# Mutating a nanobody against ClpS: what does each change do?

The target is ClpS, the ATP-dependent Clp protease adaptor protein, from Chitinophaga.

Target sequence: MDKMYNVHISGYREGKLPFVSLVKLLLKYKNMSLEDARATVDKVWARKPIAVEFTDLNTATEFSKSADEAGLNCIVNEQP

Starting nanobody, numbered sequentially along the chain: EVQLVESGGGLVQAGGSLRLSCVASGIISSDDAFAWYRQPPGNERDWVATIFLTLTIYADSVKGRFTVSRDNAKNTLYLQMNSLEPEDTATYYCWDEDEDIWGQGTLVTVSS

The two are predicted to dock like this:
Amino acid sequence: MDKMYNVHISGYREGKLPFVSLVKLLLKYKNMSLEDARATVDKVWARKPIAVEFTDLNTATEFSKSADEAGLNCIVNEQP
Amino acid sequence: EVQLVESGGGLVQAGGSLRLSCVASGIISSDDAFAWYRQPPGNERDWVATIFLTLTIYADSVKGRFTVSRDNAKNTLYLQMNSLEPEDTATYYCWDEDEDIWGQGTLVTVSS
């Protein structure tokens, strides 16, 4: 893989509960098992930062946009 | 159009149990995410539990005491509430997250 992109999720906005939306996004974009997606969501619930990796910027941007609409605080960065 | 109707609320003593039901009318997807919320008197709605496929997620305040389940054949969502406390007193609502449809609520009163 030549280039990698991270969607960094640092939290969620007050009054939002984006957890099922995040599970659905992880299932759709990362082919995670439901159990693995739940484990990732549990970290966000606990206010722990996570990063989701992609090999394509357009896909990372789509994921980030959908996560933001659900109330997640997201930034897309290229890995060095 | 989908409608959600909650039932099973009532008055119960602390330590008791209740099972709430939420019956969906109309056509719903078996993949819809459903949630229970509650609104204590004079307060905002608080999230209680969510079910999506086989995933269940609970608010910390109810974990271990409440169980959400779903019977797809009956289009019914359940909330089993055990070890009830006076702080559980609220109107309980079910919510179809995918359709953004709420039920009318069922009142649960837990006396000390």

Every structure and every outcome below is a structure model's prediction, and no experiment has tested any of them.

## Thr54→Phe with Asp98→Glu

Problem: Is it true, as my colleague thinks, that this double mutant, changed in CDR2 and CDR3 of the binder, is predicted to bind more poorly than the parent, here the starting design?

Solution: Yes, the prediction is plainly worse, and the parent stays. In the parent, binder Thr54 only grazes target Leu34, while binder Asp98 forms a salt bridge with target Lys24. The model cannot place the mutant reliably, so its new contacts are unknown. Glutamate keeps the negative charge but is longer, which may upset the pairing. The two mutations are not separated here.

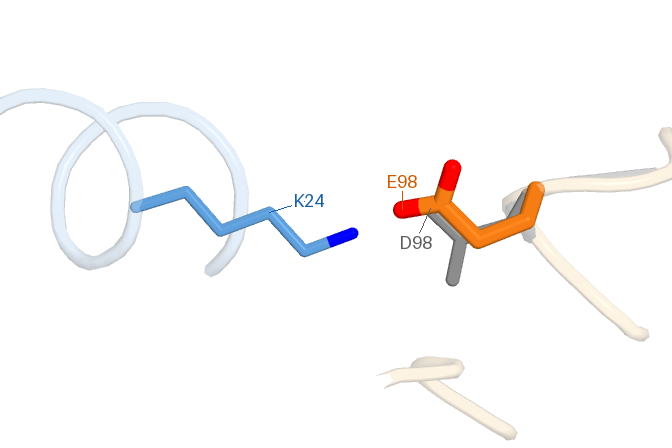
Asp98→Glu laid onto the earlier design's pose, with the old side chain gray, the new one orange and target Lys24 blue. These views use one predicted model apiece and draw its polar contacts as dashes; the text counts only contacts that most of the models share.

## Ile57→Tyr

Problem: Is any predicted binding benefit to be had from this mutation in CDR2 of the binder?

Solution: Yes, a plain predicted benefit, and the mutant becomes the parent. Ile57 has no lasting contact with the target. Tyr57 lies against target Phe19, Val20, Arg38 and Trp45. Nearby, binder Leu53 gains Leu34, while Thr50 loses its hold on Val20. The likely reason is that a large aromatic side chain covers a surface that isoleucine leaves empty.

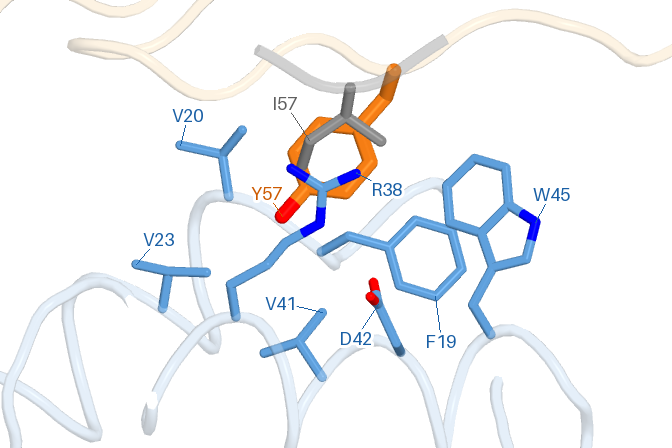
Ile57→Tyr beside target residues including Phe19, Arg38, Asp42 and Trp45.

## Ala33→Phe with Asp98→Leu

Problem: Would you be so kind as to tell me whether this mutant, changed in CDR1 and CDR3, is predicted to bind more tightly or more loosely than the parent?

Solution: Far more loosely, by the prediction, so the parent is kept. Binder Ala33 sits lightly against target Val20 and Lys24, and Asp98 holds Lys24 through a salt bridge. No trustworthy pose emerges for the mutant. Leucine has no charge to offer the lysine, which probably hurts, but phenylalanine's bulk at position 33 may contribute too.

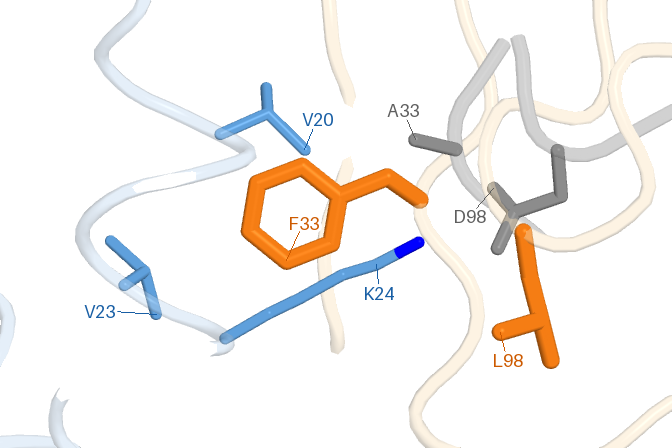
Ala33→Phe and Asp98→Leu near target Val20, Val23 and Lys24.

## Leu53→Pro with Tyr57→Arg

Problem: My colleague expects this CDR2 double mutant to bind better than the parent. Do the predictions agree?

Solution: No, it is predicted to bind far worse, and the parent remains. Binder Leu53 rests on target Leu34, and Tyr57 covers Phe19, Val20, Arg38 and Trp45. Neither replacement can be placed with confidence. Arginine cannot supply tyrosine's aromatic surface, a plausible part of the loss, though proline changes at the same time and the blame cannot be divided.

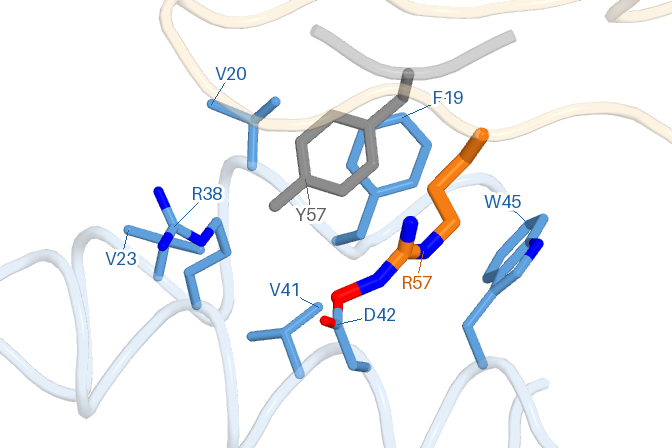
Tyr57→Arg beside target residues including Phe19, Arg38, Asp42 and Trp45.

## Thr50→Ile with Leu53→Phe

Problem: Any predicted binding benefit from this pair of mutations in CDR2?

Solution: Yes, a large predicted benefit, and both mutations are carried forward. Thr50 hardly reaches target Val20; Ile50 lies against both Leu17 and Val20. Phe53 keeps Leu53's contact with Leu34. Elsewhere, binder Tyr37 gains Leu17, and Tyr57 gains Val41 and a hydrogen bond with Asp42, while Trp47 loses Trp45 and Tyr57 loses Arg38. More greasy surface against greasy target residues probably helps, but the pair is not split.

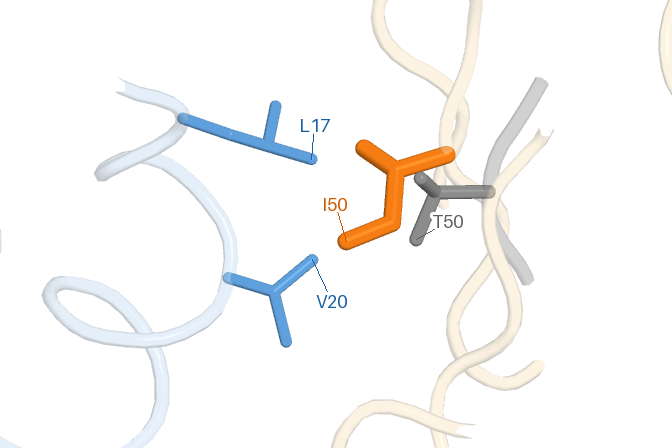
Thr50→Ile near target Leu17 and Val20.

## Phe52→Tyr

Problem: Could you kindly say whether this CDR2 mutant is predicted to bind more tightly or more loosely than the parent?

Solution: Far more loosely, according to the prediction, and the parent stays. Locally little seems wrong: Tyr52 keeps Phe52's contacts with target Val20, Val23 and Lys24, and adds Leu27. The losses lie elsewhere, where binder Trp47 leaves Phe19, Ile50 leaves Leu17 and Tyr57 leaves Val41. The contacts do not show why one added hydroxyl should cost so much.

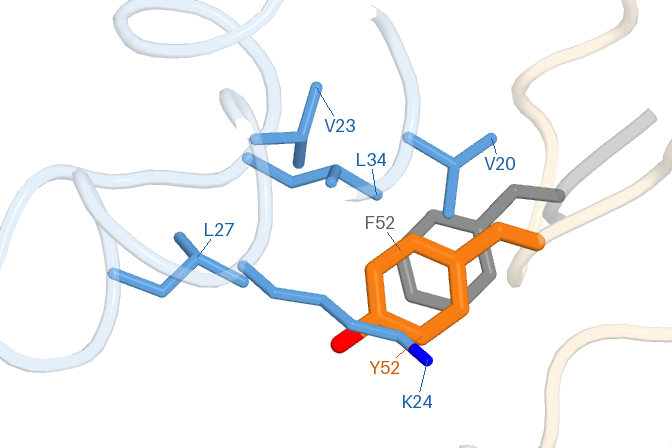
Phe52→Tyr near target Val20, Val23, Lys24, Leu27 and Leu34.

## Ala33→Asp with Leu55→Glu

Problem: Is my colleague right that this mutant, altered in CDR1 and CDR2, is predicted to bind more poorly than the parent?

Solution: Yes, far more poorly in the prediction, and the parent is retained. Binder Ala33 touches target Val20, and Leu55 nestles among Val23, Leu34 and Arg38. With both mutations, the model finds no dependable interface. Putting two acidic side chains against a largely greasy surface is a likely cause, though the separate contributions are unknown.

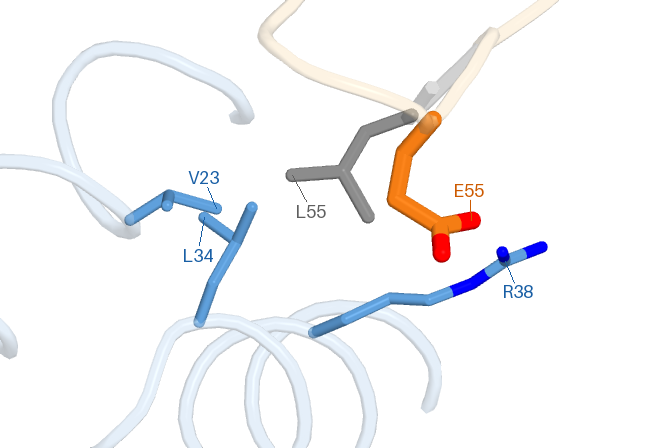
Leu55→Glu laid onto the earlier design's pose, with target Val23, Leu34 and Arg38.

## Phe52→Tyr with Asp100→Glu

Problem: Is there a predicted gain from joining this CDR2 mutation to this CDR3 one?

Solution: Yes, a plain predicted gain, and the double mutant becomes the parent. Tyr52 has the same target partners as Phe52: Val20, Val23 and Lys24. Position 100 has no lasting target contact before or after. The contacts therefore leave the gain unexplained. Phe52→Tyr alone is predicted to be far worse, so the benefit belongs to the combination; Asp100→Glu is not tested alone.

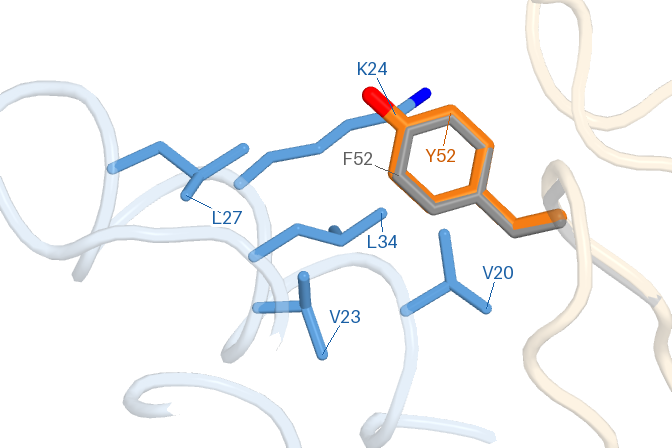
Phe52→Tyr near target Val20, Val23, Lys24, Leu27 and Leu34.

## Glu99→Leu

Problem: Would you please tell me whether this CDR3 mutant is predicted to bind more tightly or more loosely than the parent?

Solution: Neither; the predicted binding is about the same, and the parent is kept. Position 99 has no steady contact with the target as glutamate or as leucine, which fits the small effect. The neighbouring binder residue Glu97 does lose its salt bridge with target Lys24 in this model, yet without a clear predicted penalty.

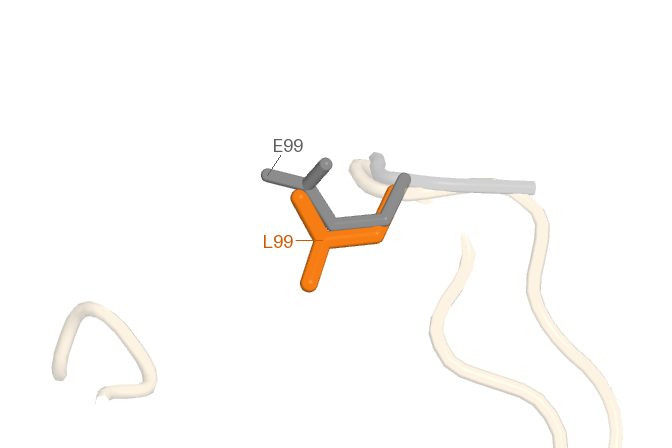
Glu99→Leu, with no target residue close enough to be drawn.

## Tyr57→Leu with Glu99→Leu

Problem: My colleague believes this CDR2 and CDR3 double mutant binds as well as the parent. Is that what is predicted?

Solution: No, the prediction is far worse, and the parent stays. Tyr57 lies against target Phe19, Val41, Asp42 and Trp45 and hydrogen-bonds with Asp42. The mutant yields no reliable pose. Glu99→Leu alone is roughly neutral, so suspicion falls on position 57, where leucine offers neither an aromatic ring nor a hydroxyl group.

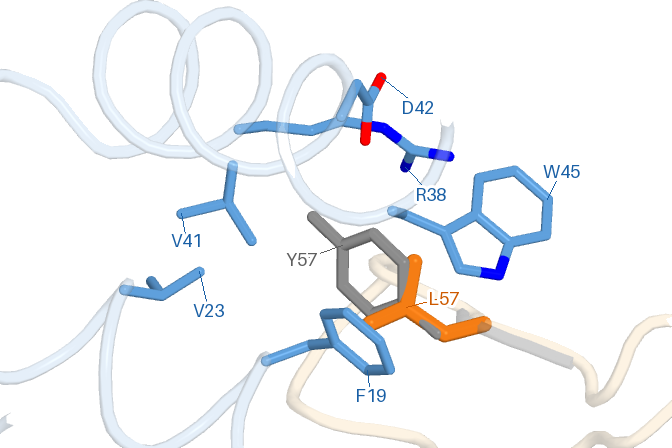
Tyr57→Leu laid onto the earlier design's pose, with target residues including Phe19, Val41, Asp42 and Trp45.

## Phe34→Leu

Problem: Any predicted binding benefit from this mutation in CDR1?

Solution: No benefit and no harm: predicted binding is comparable, so the parent is unchanged. Neither Phe34 nor Leu34 of the binder has a lasting target contact. As with Glu99→Leu, the salt bridge between binder Glu97 and target Lys24 disappears from the model without a clear predicted cost.

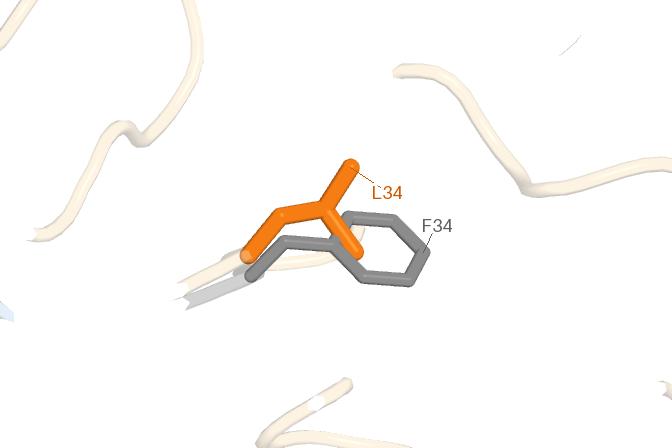
Phe34→Leu, with no target residue close enough to be drawn.

## Phe53→Leu with Glu97→Asp

Problem: Would you be so good as to say whether this mutant, changed in CDR2 and CDR3, is predicted to bind more tightly or more loosely?

Solution: Far more loosely than the parent, on the prediction, so neither mutation is kept. Yet Leu53 still touches target Leu34, and Asp97 still forms a salt bridge with Lys24. The changes appear elsewhere: binder Tyr37 loses Leu17, Trp47 swaps a hydrogen bond to the backbone of Lys16 for contact with Trp45, and Tyr57 loses Val41. Why this follows from the two mutations is unclear.

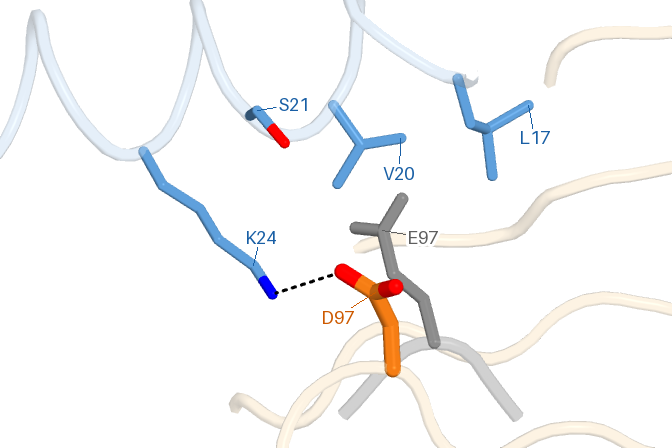
Glu97→Asp near target Leu17, Val20, Ser21 and Lys24.

## Asp98→Leu

Problem: Is it so, as my colleague suspects, that this CDR3 mutant is predicted to bind more poorly than the parent?

Solution: Yes, far more poorly in the prediction, and the parent is retained. Asp98 pairs with target Lys24; Leu98 has no steady contact at all. Binder Tyr37 also loses Leu17, Tyr57 loses its packing against Asp42, and Tyr58 loses Trp45. The simplest reading is that an uncharged side chain cannot replace the salt bridge.

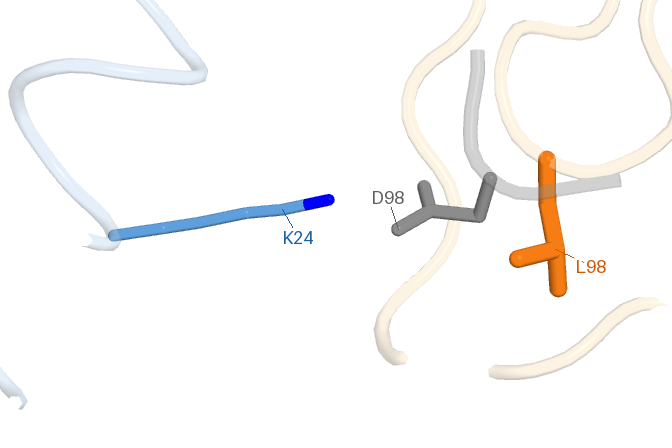
Asp98→Leu near target Lys24.

## Phe53→Ile

Problem: Does this CDR2 mutation bring any predicted binding benefit?

Solution: None, and no harm either: predicted binding is about equal, and the parent stays. Phe53 and Ile53 both lie against target Leu34. That spot probably asks for a greasy side chain more than for an aromatic one.

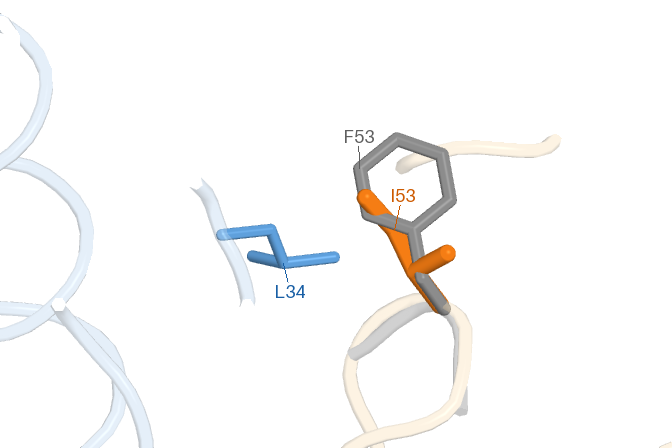
Phe53→Ile near target Leu34.

## Tyr58→Asn

Problem: May I ask whether this mutant, changed at the end of CDR2, is predicted to bind more tightly or more loosely than the parent?

Solution: More loosely, unfortunately: the prediction is plainly worse, and the parent is kept. The backbone of binder residue 58 still hydrogen-bonds with target Trp45. What disappears is the packing of the tyrosine side chain against that tryptophan, probably because asparagine is smaller and more polar.

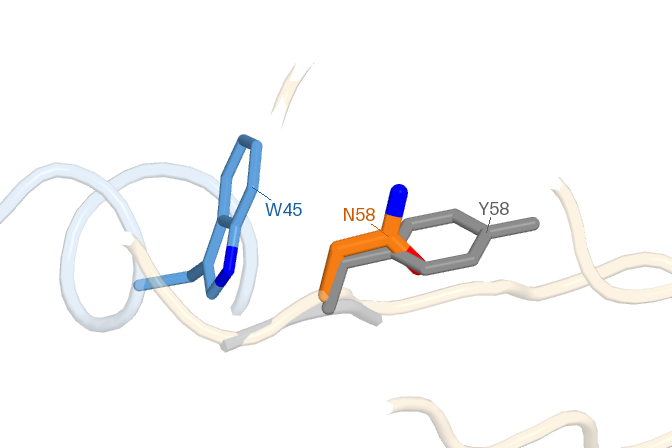
Tyr58→Asn near target Trp45.

## Tyr52→Ile

Problem: My colleague thinks this CDR2 mutant binds more tightly than the parent. Is that the prediction?

Solution: No, it is predicted to bind far more loosely, and the parent remains. Ile52 keeps target Val20 and Val23 but loses Lys24, perhaps because it is smaller than tyrosine. Binder Trp47 gives up its hydrogen bond to the backbone of Lys16, Tyr57 leaves Phe19, and the backbone of Tyr58 loses its bond to Trp45. New contacts from Trp47 to Trp45 and from Glu97 to Val20 do not make up for this in the prediction.

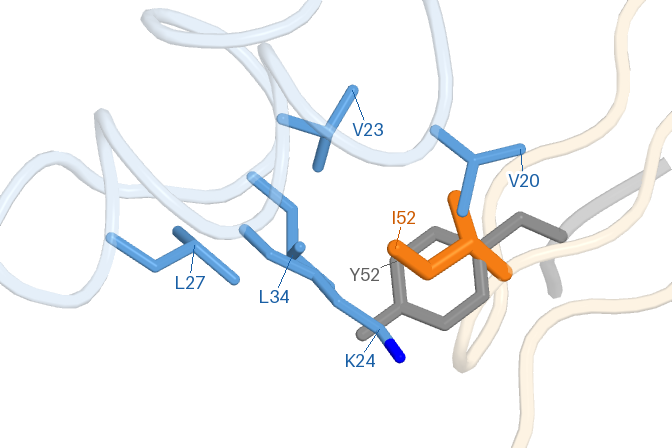
Tyr52→Ile near target Val20, Val23, Lys24, Leu27 and Leu34.

## Ile50→Pro with Tyr52→Ile

Problem: Is any binding benefit predicted for these two CDR2 mutations together?

Solution: None; the pair is a serious predicted liability, and the parent stays. Pro50 keeps target Leu17 but loses Val20, while Ile52 again loses Lys24. Binder Trp47 and Tyr57 both leave Phe19, and the backbone bond from Tyr58 to Trp45 is gone. Tyr52→Ile alone is already far worse, so the proline's own effect cannot be read from this mutant.

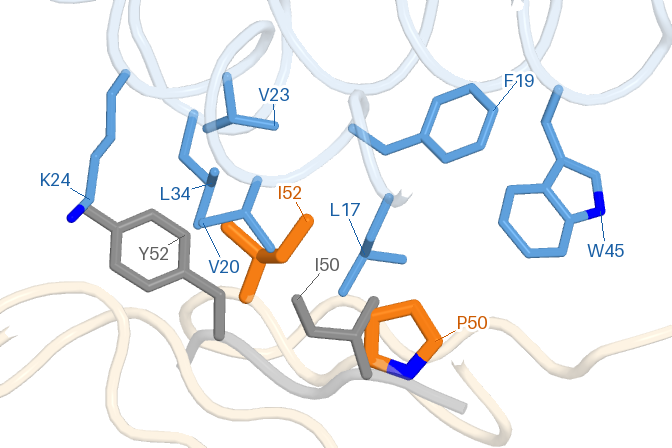
Tyr52→Ile and Ile50→Pro near target residues including Leu17, Val20, Val23 and Lys24.

## Tyr52→His

Problem: Would you kindly tell me whether this CDR2 mutant is predicted to bind more tightly or more loosely than the parent?

Solution: Far more loosely, the prediction says, so the parent is kept. Tyr52 covers target Val20, Val23 and Lys24, but the model cannot settle on a position for the histidine mutant. Histidine is smaller and more polar than tyrosine, which may suit the two valines poorly.

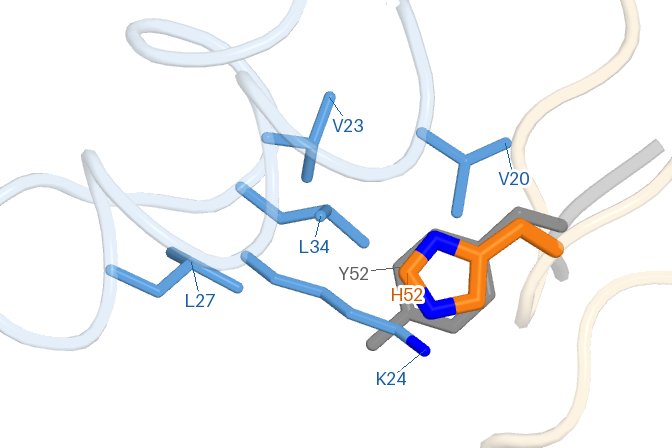
Tyr52→His near target Val20, Val23, Lys24, Leu27 and Leu34.

## Tyr58→His with Asp98→Asn

Problem: Is my colleague correct that this CDR2 and CDR3 double mutant is predicted to bind more poorly than the parent?

Solution: Yes, far more poorly by the prediction, and the parent is unchanged. His58 keeps the backbone hydrogen bond to target Trp45 but loses the side-chain packing. Asn98 exchanges the salt bridge with Lys24 for a hydrogen bond. Losing the negative charge is a likely factor, though the shares of the two mutations are not separated.

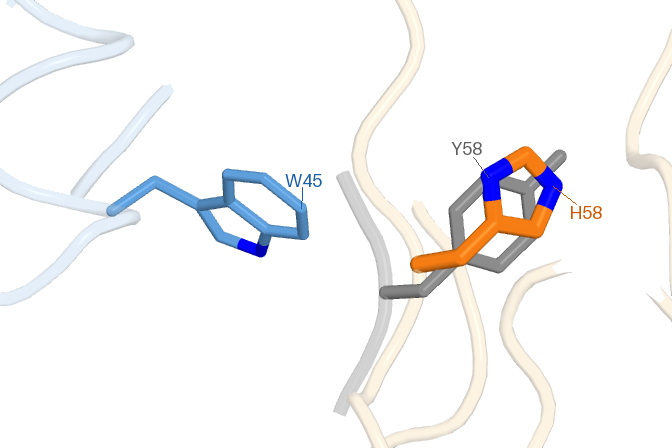
Tyr58→His near target Trp45.

## The best design

The best design overall carries Thr50→Ile, Phe52→Tyr, Leu53→Phe, Ile57→Tyr and Asp100→Glu. It is predicted to bind far better than the starting nanobody.

Best design sequence: EVQLVESGGGLVQAGGSLRLSCVASGIISSDDAFAWYRQPPGNERDWVAIIYFTLTYYADSVKGRFTVSRDNAKNTLYLQMNSLEPEDTATYYCWDEDEEIWGQGTLVTVSS

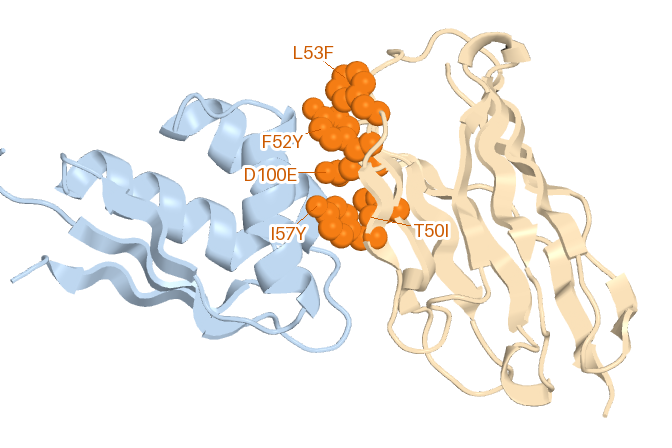
The whole final complex, with the target pale blue, the binder pale orange and the side chains that differ from the start shown as orange spheres.

## What does this target want from a binder?

The predictions favor a broad greasy patch with a negative charge at its edge. In CDR2, Ile50 meets target Leu17 and Val20, Tyr52 meets Val20, Val23 and Lys24, and Leu55 meets Val23, Leu34 and Arg38. Position 52 is sensitive: isoleucine and histidine are both predicted to be far worse, and tyrosine helps only alongside Glu100. Position 53 needs a greasy side chain for Leu34; phenylalanine and isoleucine do equally well, while leucine is seen failing only beside another mutation.

Tyrosine suits position 57, near Phe19, Val41, Asp42 and Trp45, and position 58, against Trp45. Smaller or more polar side chains at 58 lose that packing. From the framework, Tyr37 and Trp47 add contacts around Leu17 and Phe19, though neither is mutated here.

In CDR3, aspartate at 98 is the best choice tried for Lys24. Leucine alone is far worse, and glutamate and asparagine fail only in combinations, so their own effects are less certain. Glu97 also pairs with Lys24, but that contact can vanish from the model without a clear predicted cost.

What to avoid, then, is losing the charge at 98, shrinking the aromatic side chains at 57 and 58, and, with less certainty, placing acids at 33 or 55 or bulk at 33, since those appear only in pairs. Positions 34 and 99, which lie away from the target, accept leucine with little predicted effect.